# Side-chain swaps in a nanobody against a Streptomyces acyl carrier protein

The starting design was a nanobody whose three CDR loops rested on a largely helical face of its target, a Streptomyces acyl carrier protein.

Target: MTNVDMRISDILTGKLDVDPADVTPGASFEDLGLDSLAIVEFTEILQETFEVTFTDDDVSEVDSLADVSTLLRRRGVDV

Starting nanobody: QVQLQESGGGLVQPGGSLRLSCAASGTGASVYWMGWYRQAPGKERELVASIDFDGSTKYAESVEGRFTISRDNVKNTLYLQMNSLKPEDTAMYYCRDMIMKSWGQGTQVTVSS

Folding the sequences together gives this model.
């Protein structure tokens, strides 16, 4: 588990009340129990935490936590 | 689970105006991060306008200054005000929820003299 993955997990479990047992790289937002508002809140927290701005394409193409990790690395966030 | 329903399309003369609506319904429906796309016959679907959670908007170059995207979070409705319409704007217009990755069925806009 990379440093970025640990930080993503901390956001999900600490700020969004996601069960730590559900946090896996392949988990979809549906698997994590996130509704539309929670997904928006997650996106806003990621942008603030990692100091990045996501495009419409970024938001629309991400389906799993692995995709989130990949997206953050492409935006210059180091592991 | 989220359903999007477009309306407001029709036939209009060049220089005319139309206002499209997109009503979001279903469990967890919202209009937090939305876009309008269009697809003319034989062309790929293209992003026309988007609005993100913070209310920041983006427009395709071909429509900037003529189209305005907006939303009403209370009614869960997305709008596209289209002014100074040109024949080149003729297309099927689609609403998209970027978060839930949902598409509407589309509403036809035809600009013809």
């Amino acid at each position: 588990m990379t440093n970025v993955d640990m930080r993503i997990s901390d956001i999900l479990t600490g700020k969004l009340d996601v069960d730590p047992a559900d946090v896996t790289p392949g988990a979809s937002f549906e698997d994590l129990g996130l509704d539309s508002l929670a997904i928006v809140e997650f996106t806003e927290i990621l942008q603030e935490t990692f100091e990045v701005t996501f495009t419409d394409d970024d938001v629309s193409e991400v389906d799993s936590l692995a995709d989130v990790s990949t997206l953050l690395r492409r935006r210059g966030v180091d592991v | 689970q989220v359903q999007l329903q477009e309306s407001g399309g029709g036939l209009v003369q060049p220089g005319g105006s139309l206002r499209l609506s997109c009503a979001a319904s279903g469990t967890g429906a919202s209009v937090y991060w939305m876009g309008w796309y269009r697809q003319a016959p034989g062309k790929e679907r293209e992003l026309v306008a988007s609005i993100d959670f913070d209310g920041s908007t983006k427009y395709a170059e071909s429509v900037e200054g003529r189209f305005t995207i907006s939303r009403d979070n209370v009614k869960n409705t997305l709008y596209l005000q289209m002014n100074s319409l040109k024949p080149e704007d003729t297309a099927m217009y689609y609403c998209r929820d970027m978060i839930m990755k949902s598409w509407g069925q589309g509403t036809q806009v035809t600009v013809s003299s």

Numbering is sequential along each chain, without an antibody scheme. All structures and outcomes are computer predictions, with binding judged from the modelled interface and never measured.

The binder's Y32, F53, I99 and M100 covered a patch formed by target S36, L37, I39 and V40. Nearby, binder W33 and S50 hydrogen-bonded to target D56, while M98 and K101 lay against target S60. Binder D54 sat near the similarly charged target E44. Each trial swapped binder residues in the best design so far and was compared with it.

## S to V at position 30, W to L at 33, D to R at 52, M to K at 100

In CDR1, S30 hydrogen-bonded to target S36, and W33 contacted target D56 and V59. D52 in CDR2 had no stable partner, and M100 in CDR3 rested on target S36. The swaps were expected to enhance affinity and were carried forward.

R52 formed salt bridges with target E44 and D56, and L33 lay against target D56 and V59. V30 lost contact and K100 only grazed the target, while framework Y37 and L47 reached target D57. A positive charge between acidic residues plausibly helped, although no swap was isolated.

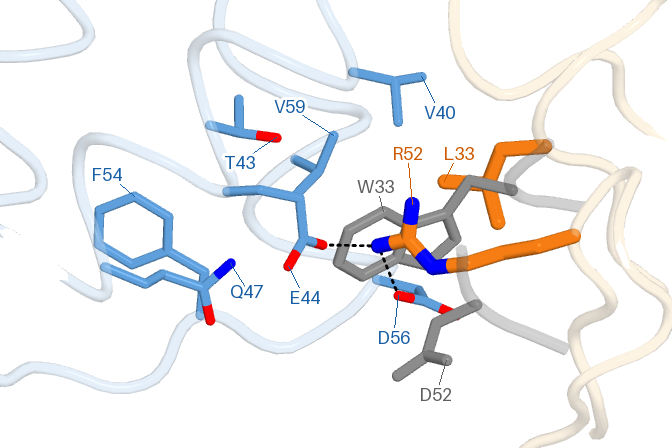
W to L at position 33 and D to R at 52 near target E44, D56 and V59, with old side chains gray, new ones orange and target residues blue. In every panel, a dashed line is a polar contact in that particular model; the discussion ignores those that don't recur across predictions.

## Y to A at position 32, M to L at 98

Y32 now touched target S36 and L37, and M98 touched target D56 and S60. Computed binding went up sharply, and this became the best design so far.

Both replacements kept those contacts. L98 added a backbone hydrogen bond to target S60, and V30 reached target L37. Less bulk may have let the loops settle closer, though either swap could have been responsible.

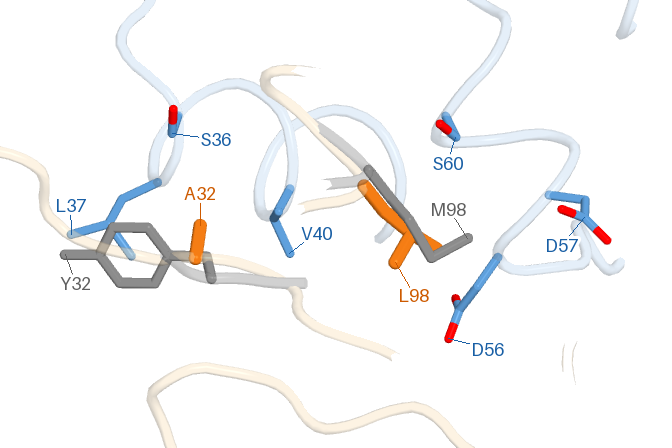
Y to A at position 32 and M to L at 98, near target S36, L37, D56 and S60.

## A to Y at position 32, R to D at 52, L to R at 98, I to L at 99

A32 and I99 lay on the patch around target S36, R52 paired with target E44 and D56, and L98 met target D56 and S60. The calculation strongly disfavored the set, which was dropped.

No reliable binding arrangement emerged. Returning an acid to position 52 probably contributed.

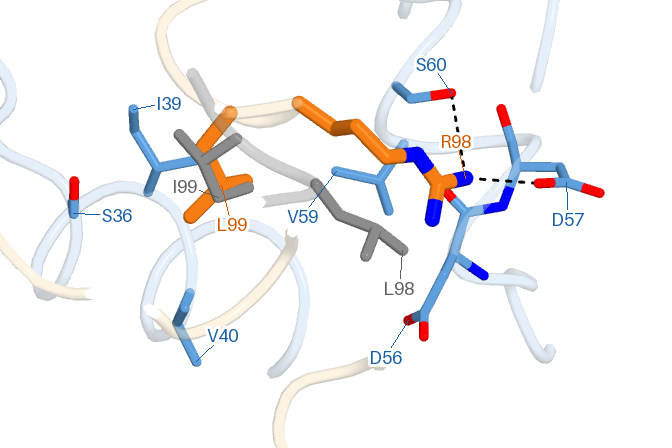
L to R at position 98 and I to L at 99, near target I39, V40, D56 and S60.

## A to W at position 32, S to Q at 50, K to H at 58, L to F at 98

A32 touched target S36 and L37, while S50, L98 and the salt-bridged K58 converged on target D56. The combination was expected to hurt greatly and was not kept.

The nanobody could not be placed with confidence, perhaps because larger side chains crowded the interface.

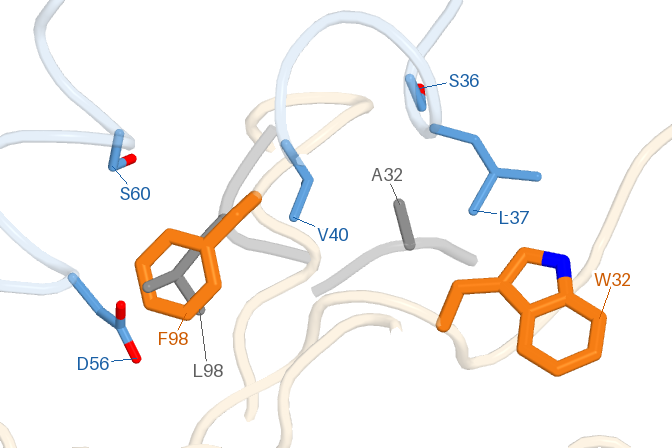
A to W at position 32 and L to F at 98, laid onto the earlier pose near target L37, D56 and S60.

## A to S at position 32

The methyl group of A32 rested against target S36 and L37. Adding a hydroxyl was computed to be unfavorable, so alanine stayed.

S32 hydrogen-bonded to target S36, but L98 lost its backbone bond to target S60. The new bonds may not have repaid the cost of burying a polar group.

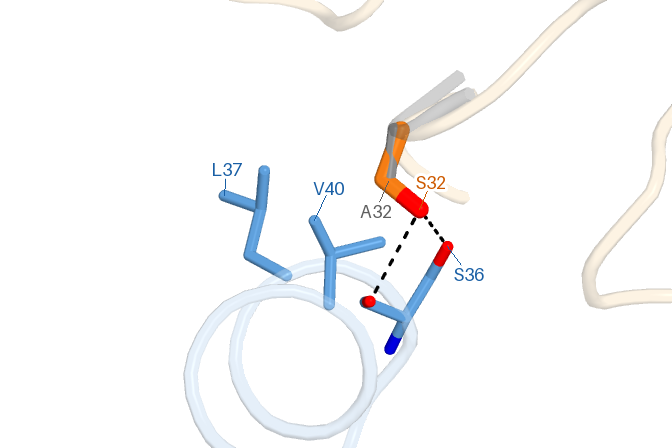
A to S at position 32, beside target S36, L37 and V40.

## V to E at position 30, S to D at 50, L to I at 98, I to Y at 99

V30 touched target L37, S50 and L98 met target D56, and I99 lay on target S36, I39 and V40. Computed binding fell steeply, and the swaps were discarded.

The pose became uncertain. Repulsion between binder D50 and target D56 was one plausible cause.

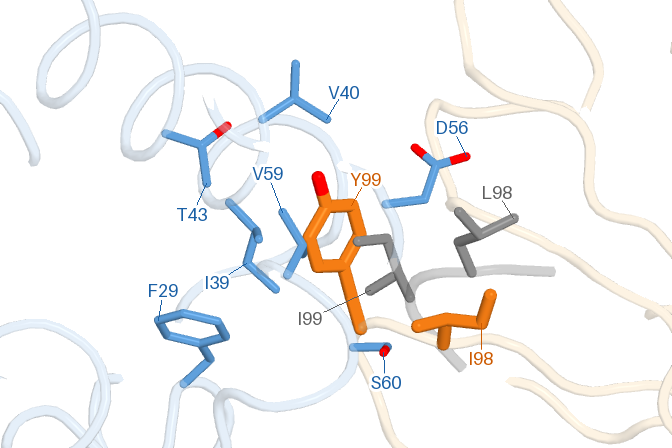
L to I at position 98 and I to Y at 99, near target I39, V40, D56 and S60.

## A to I at position 32

A32 was still in contact with target S36 and L37. The larger isoleucine was expected to reduce affinity and was rejected.

I32 also reached target V40, but V30 left target L37 and the backbone bond from L98 to target S60 disappeared. Together with the serine result, this suggested a site suited to a small, nonpolar residue.

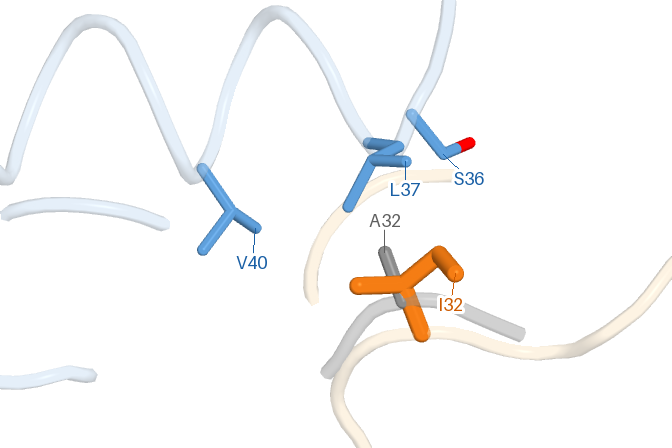
A to I at position 32, beside target S36, L37 and V40.

## V to I at position 30, A to Y at 32, L to M at 98, I to L at 99

V30 and A32 shared target L37, L98 lay on target S60, and I99 covered target I39 and V40. These swaps were computed to be highly unfavorable and were abandoned.

No dependable pose was found. Undoing both earlier swaps at 32 and 98 probably contributed, and shape seemed to matter beyond hydrophobicity.

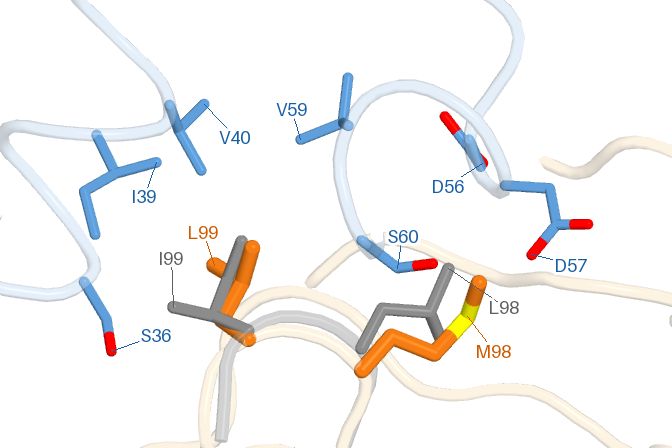
L to M at position 98 and I to L at 99, near target I39, V40, D56 and S60.

## L to T at position 98

L98 pressed against target D56 and S60. With threonine, computed binding dropped sharply, so leucine was retained.

This swap alone left the docking uncertain. A short, polar side chain probably could not cover the same surface.

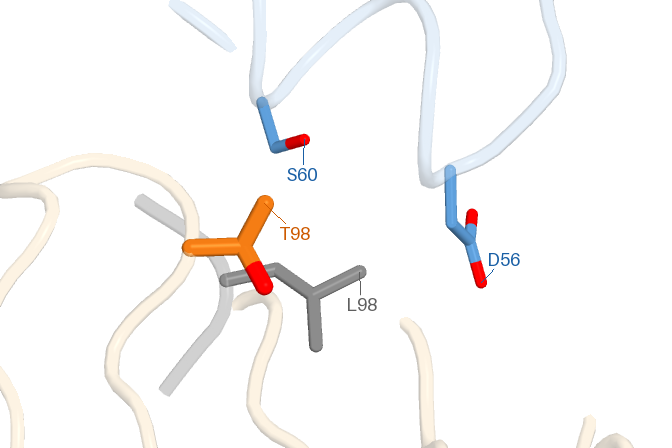
L to T at position 98, beside target D56 and S60.

## K to E at position 101

K101 formed a salt bridge with target D63 and hydrogen-bonded to the backbone of target S60. Reversing its charge was strongly disfavored by the calculation, and lysine stayed.

No convincing complex resulted. Glutamate could not donate that hydrogen bond and would probably repel target D63.

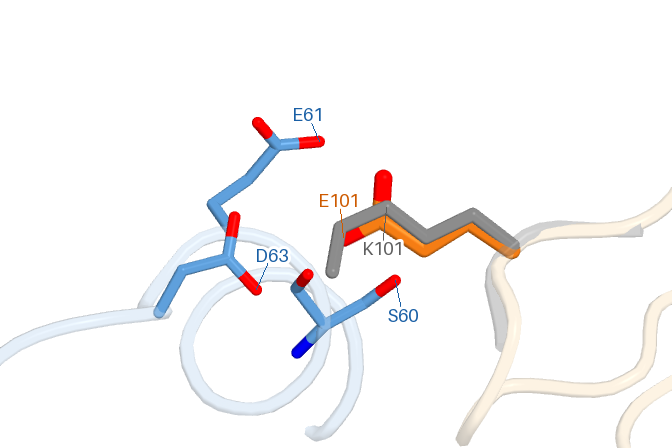
K to E at position 101, laid onto the earlier pose near target S60, E61 and D63.

## R to H at position 52

R52 bridged target E44 and D56 and touched target V40. Histidine was expected to reduce affinity greatly and was not adopted.

The pose was no longer reliable. Shorter and mostly neutral, histidine presumably could not engage both acids.

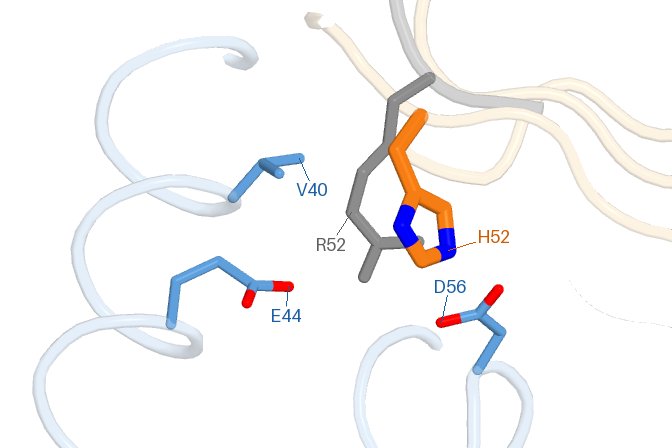
R to H at position 52, laid onto the earlier pose near target V40, E44 and D56.

## V to M at position 30, L to Q at 33, K to E at 58, I to A at 99

V30, L33 and I99 touched target L37, V59 and I39, respectively, and K58 paired with target D56. The set was expected to hurt badly and was dropped.

Its placement was unresolved. Lost hydrophobic packing and an acid facing target D56 could both have contributed.

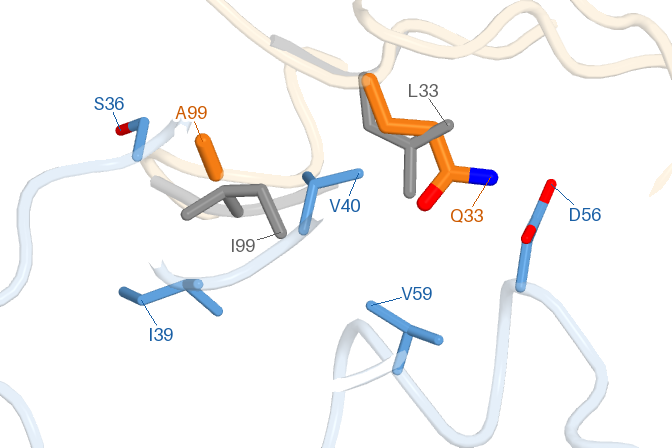
L to Q at position 33 and I to A at 99, laid onto the earlier pose near target I39, V40, D56 and V59.

## S to R at position 50, F to D at 53, I to F at 99, K to S at 100

S50 hydrogen-bonded to target D56, F53 touched target L37, I99 covered target I39 and V40, and K100 brushed target S36. Computed binding went far down, and none was kept.

The model found no trustworthy pose. Crowding at 50 or 99, or a charge beside target L37, might explain this.

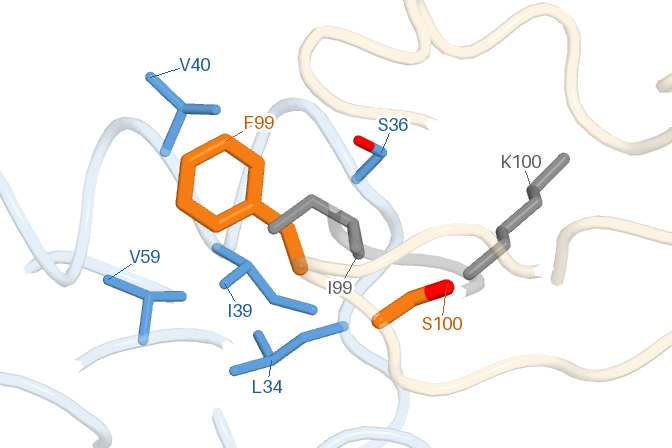
I to F at position 99 and K to S at 100, near target S36, I39 and V40.

## L to D at position 98

L98 remained against target D56 and S60. Aspartate was computed to be very unfavorable, and the swap was discarded.

The docking again became uncertain. Like threonine, aspartate offered little nonpolar surface, and it probably also repelled target D56.

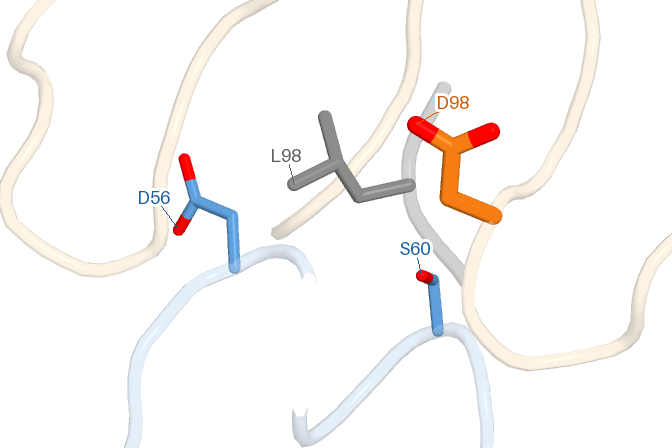
L to D at position 98, beside target D56 and S60.

## V to L at position 31

V31 in CDR1 made no lasting contact with the target. The calculation favored leucine, giving a new best design so far.

L31 made no lasting contact either, so the contacts did not explain the gain. An effect on loop shape was possible.

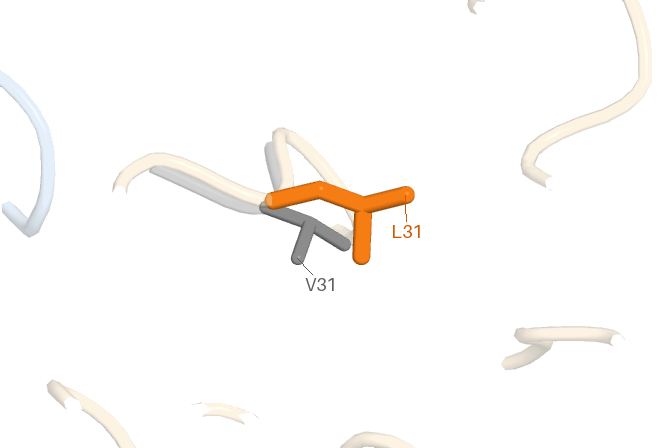
V to L at position 31, with no target residue close enough to draw.

## V to A at position 30, K to R at 58, L to H at 98, K to N at 101

V30 and L98 touched target L37 and S60, respectively, while K58 and K101 paired with target D56 and D63. A large loss of affinity was expected, and the swaps were rejected.

The complex could not be modelled confidently. Changes at 98 and 101, each sensitive alone, were the likeliest causes.

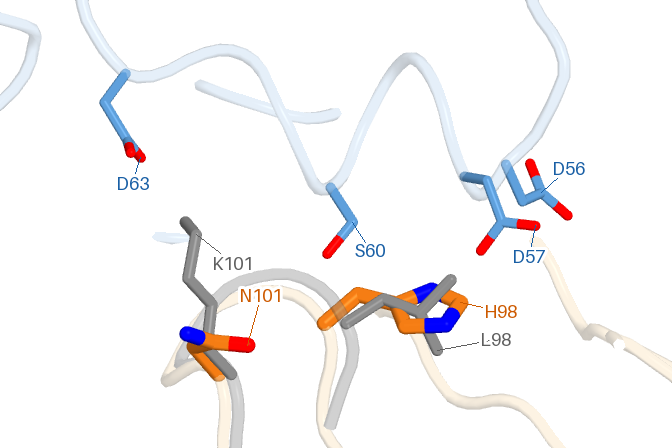
L to H at position 98 and K to N at 101, laid onto the earlier pose near target D56, S60 and D63.

## V to I at position 30, A to Y at 32, F to L at 53, S to R at 56

V30, A32 and F53 surrounded target L37, while binder S56 had no stable partner. Computed binding went down, and the set was not kept.

R56 gained a salt bridge with target E44 and Y32 reached target V40, but I30 and L53 lost contact. Weaker packing around target L37 may have outweighed the additions.

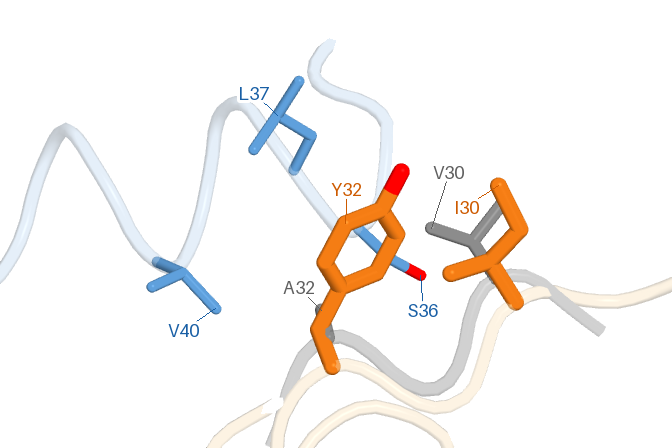
V to I at position 30 and A to Y at 32, near target S36, L37 and V40.

## The resulting design and what the target wants

The overall best design carried V30, L31, A32, L33, R52, L98 and K100. Its interface was modelled confidently, and its computed binding was far above that of the start.

Final nanobody: QVQLQESGGGLVQPGGSLRLSCAASGTGAVLALMGWYRQAPGKERELVASIRFDGSTKYAESVEGRFTISRDNVKNTLYLQMNSLKPEDTAMYYCRDLIKKSWGQGTQVTVSS

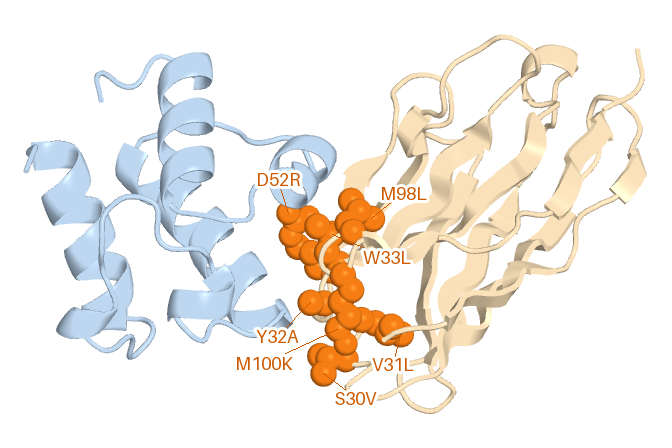
The final complex, with the target pale blue, the binder pale orange and side chains that differ from the start as orange spheres.

The predictions favored positive charges facing the target's acids: binder R52 between target E44 and D56, and K101 at target D63. They also favored closely fitting nonpolar residues, notably the small A32 against target S36 and L37, and L98 against target D56 and S60. Leucine was preferred to valine at binder position 31, without direct contact.

Binder V30, F53 and I99 covered the hydrophobic patch, while L33, S50 and K58 surrounded target D56. These were only changed in groups, so their individual requirements remained uncertain.

The predictions argued against bulk or a hydroxyl at binder position 32, histidine at 52, short polar residues at 98 and an acid at 101. New hydrogen bonds or salt bridges did not reliably raise computed binding when existing contacts were lost.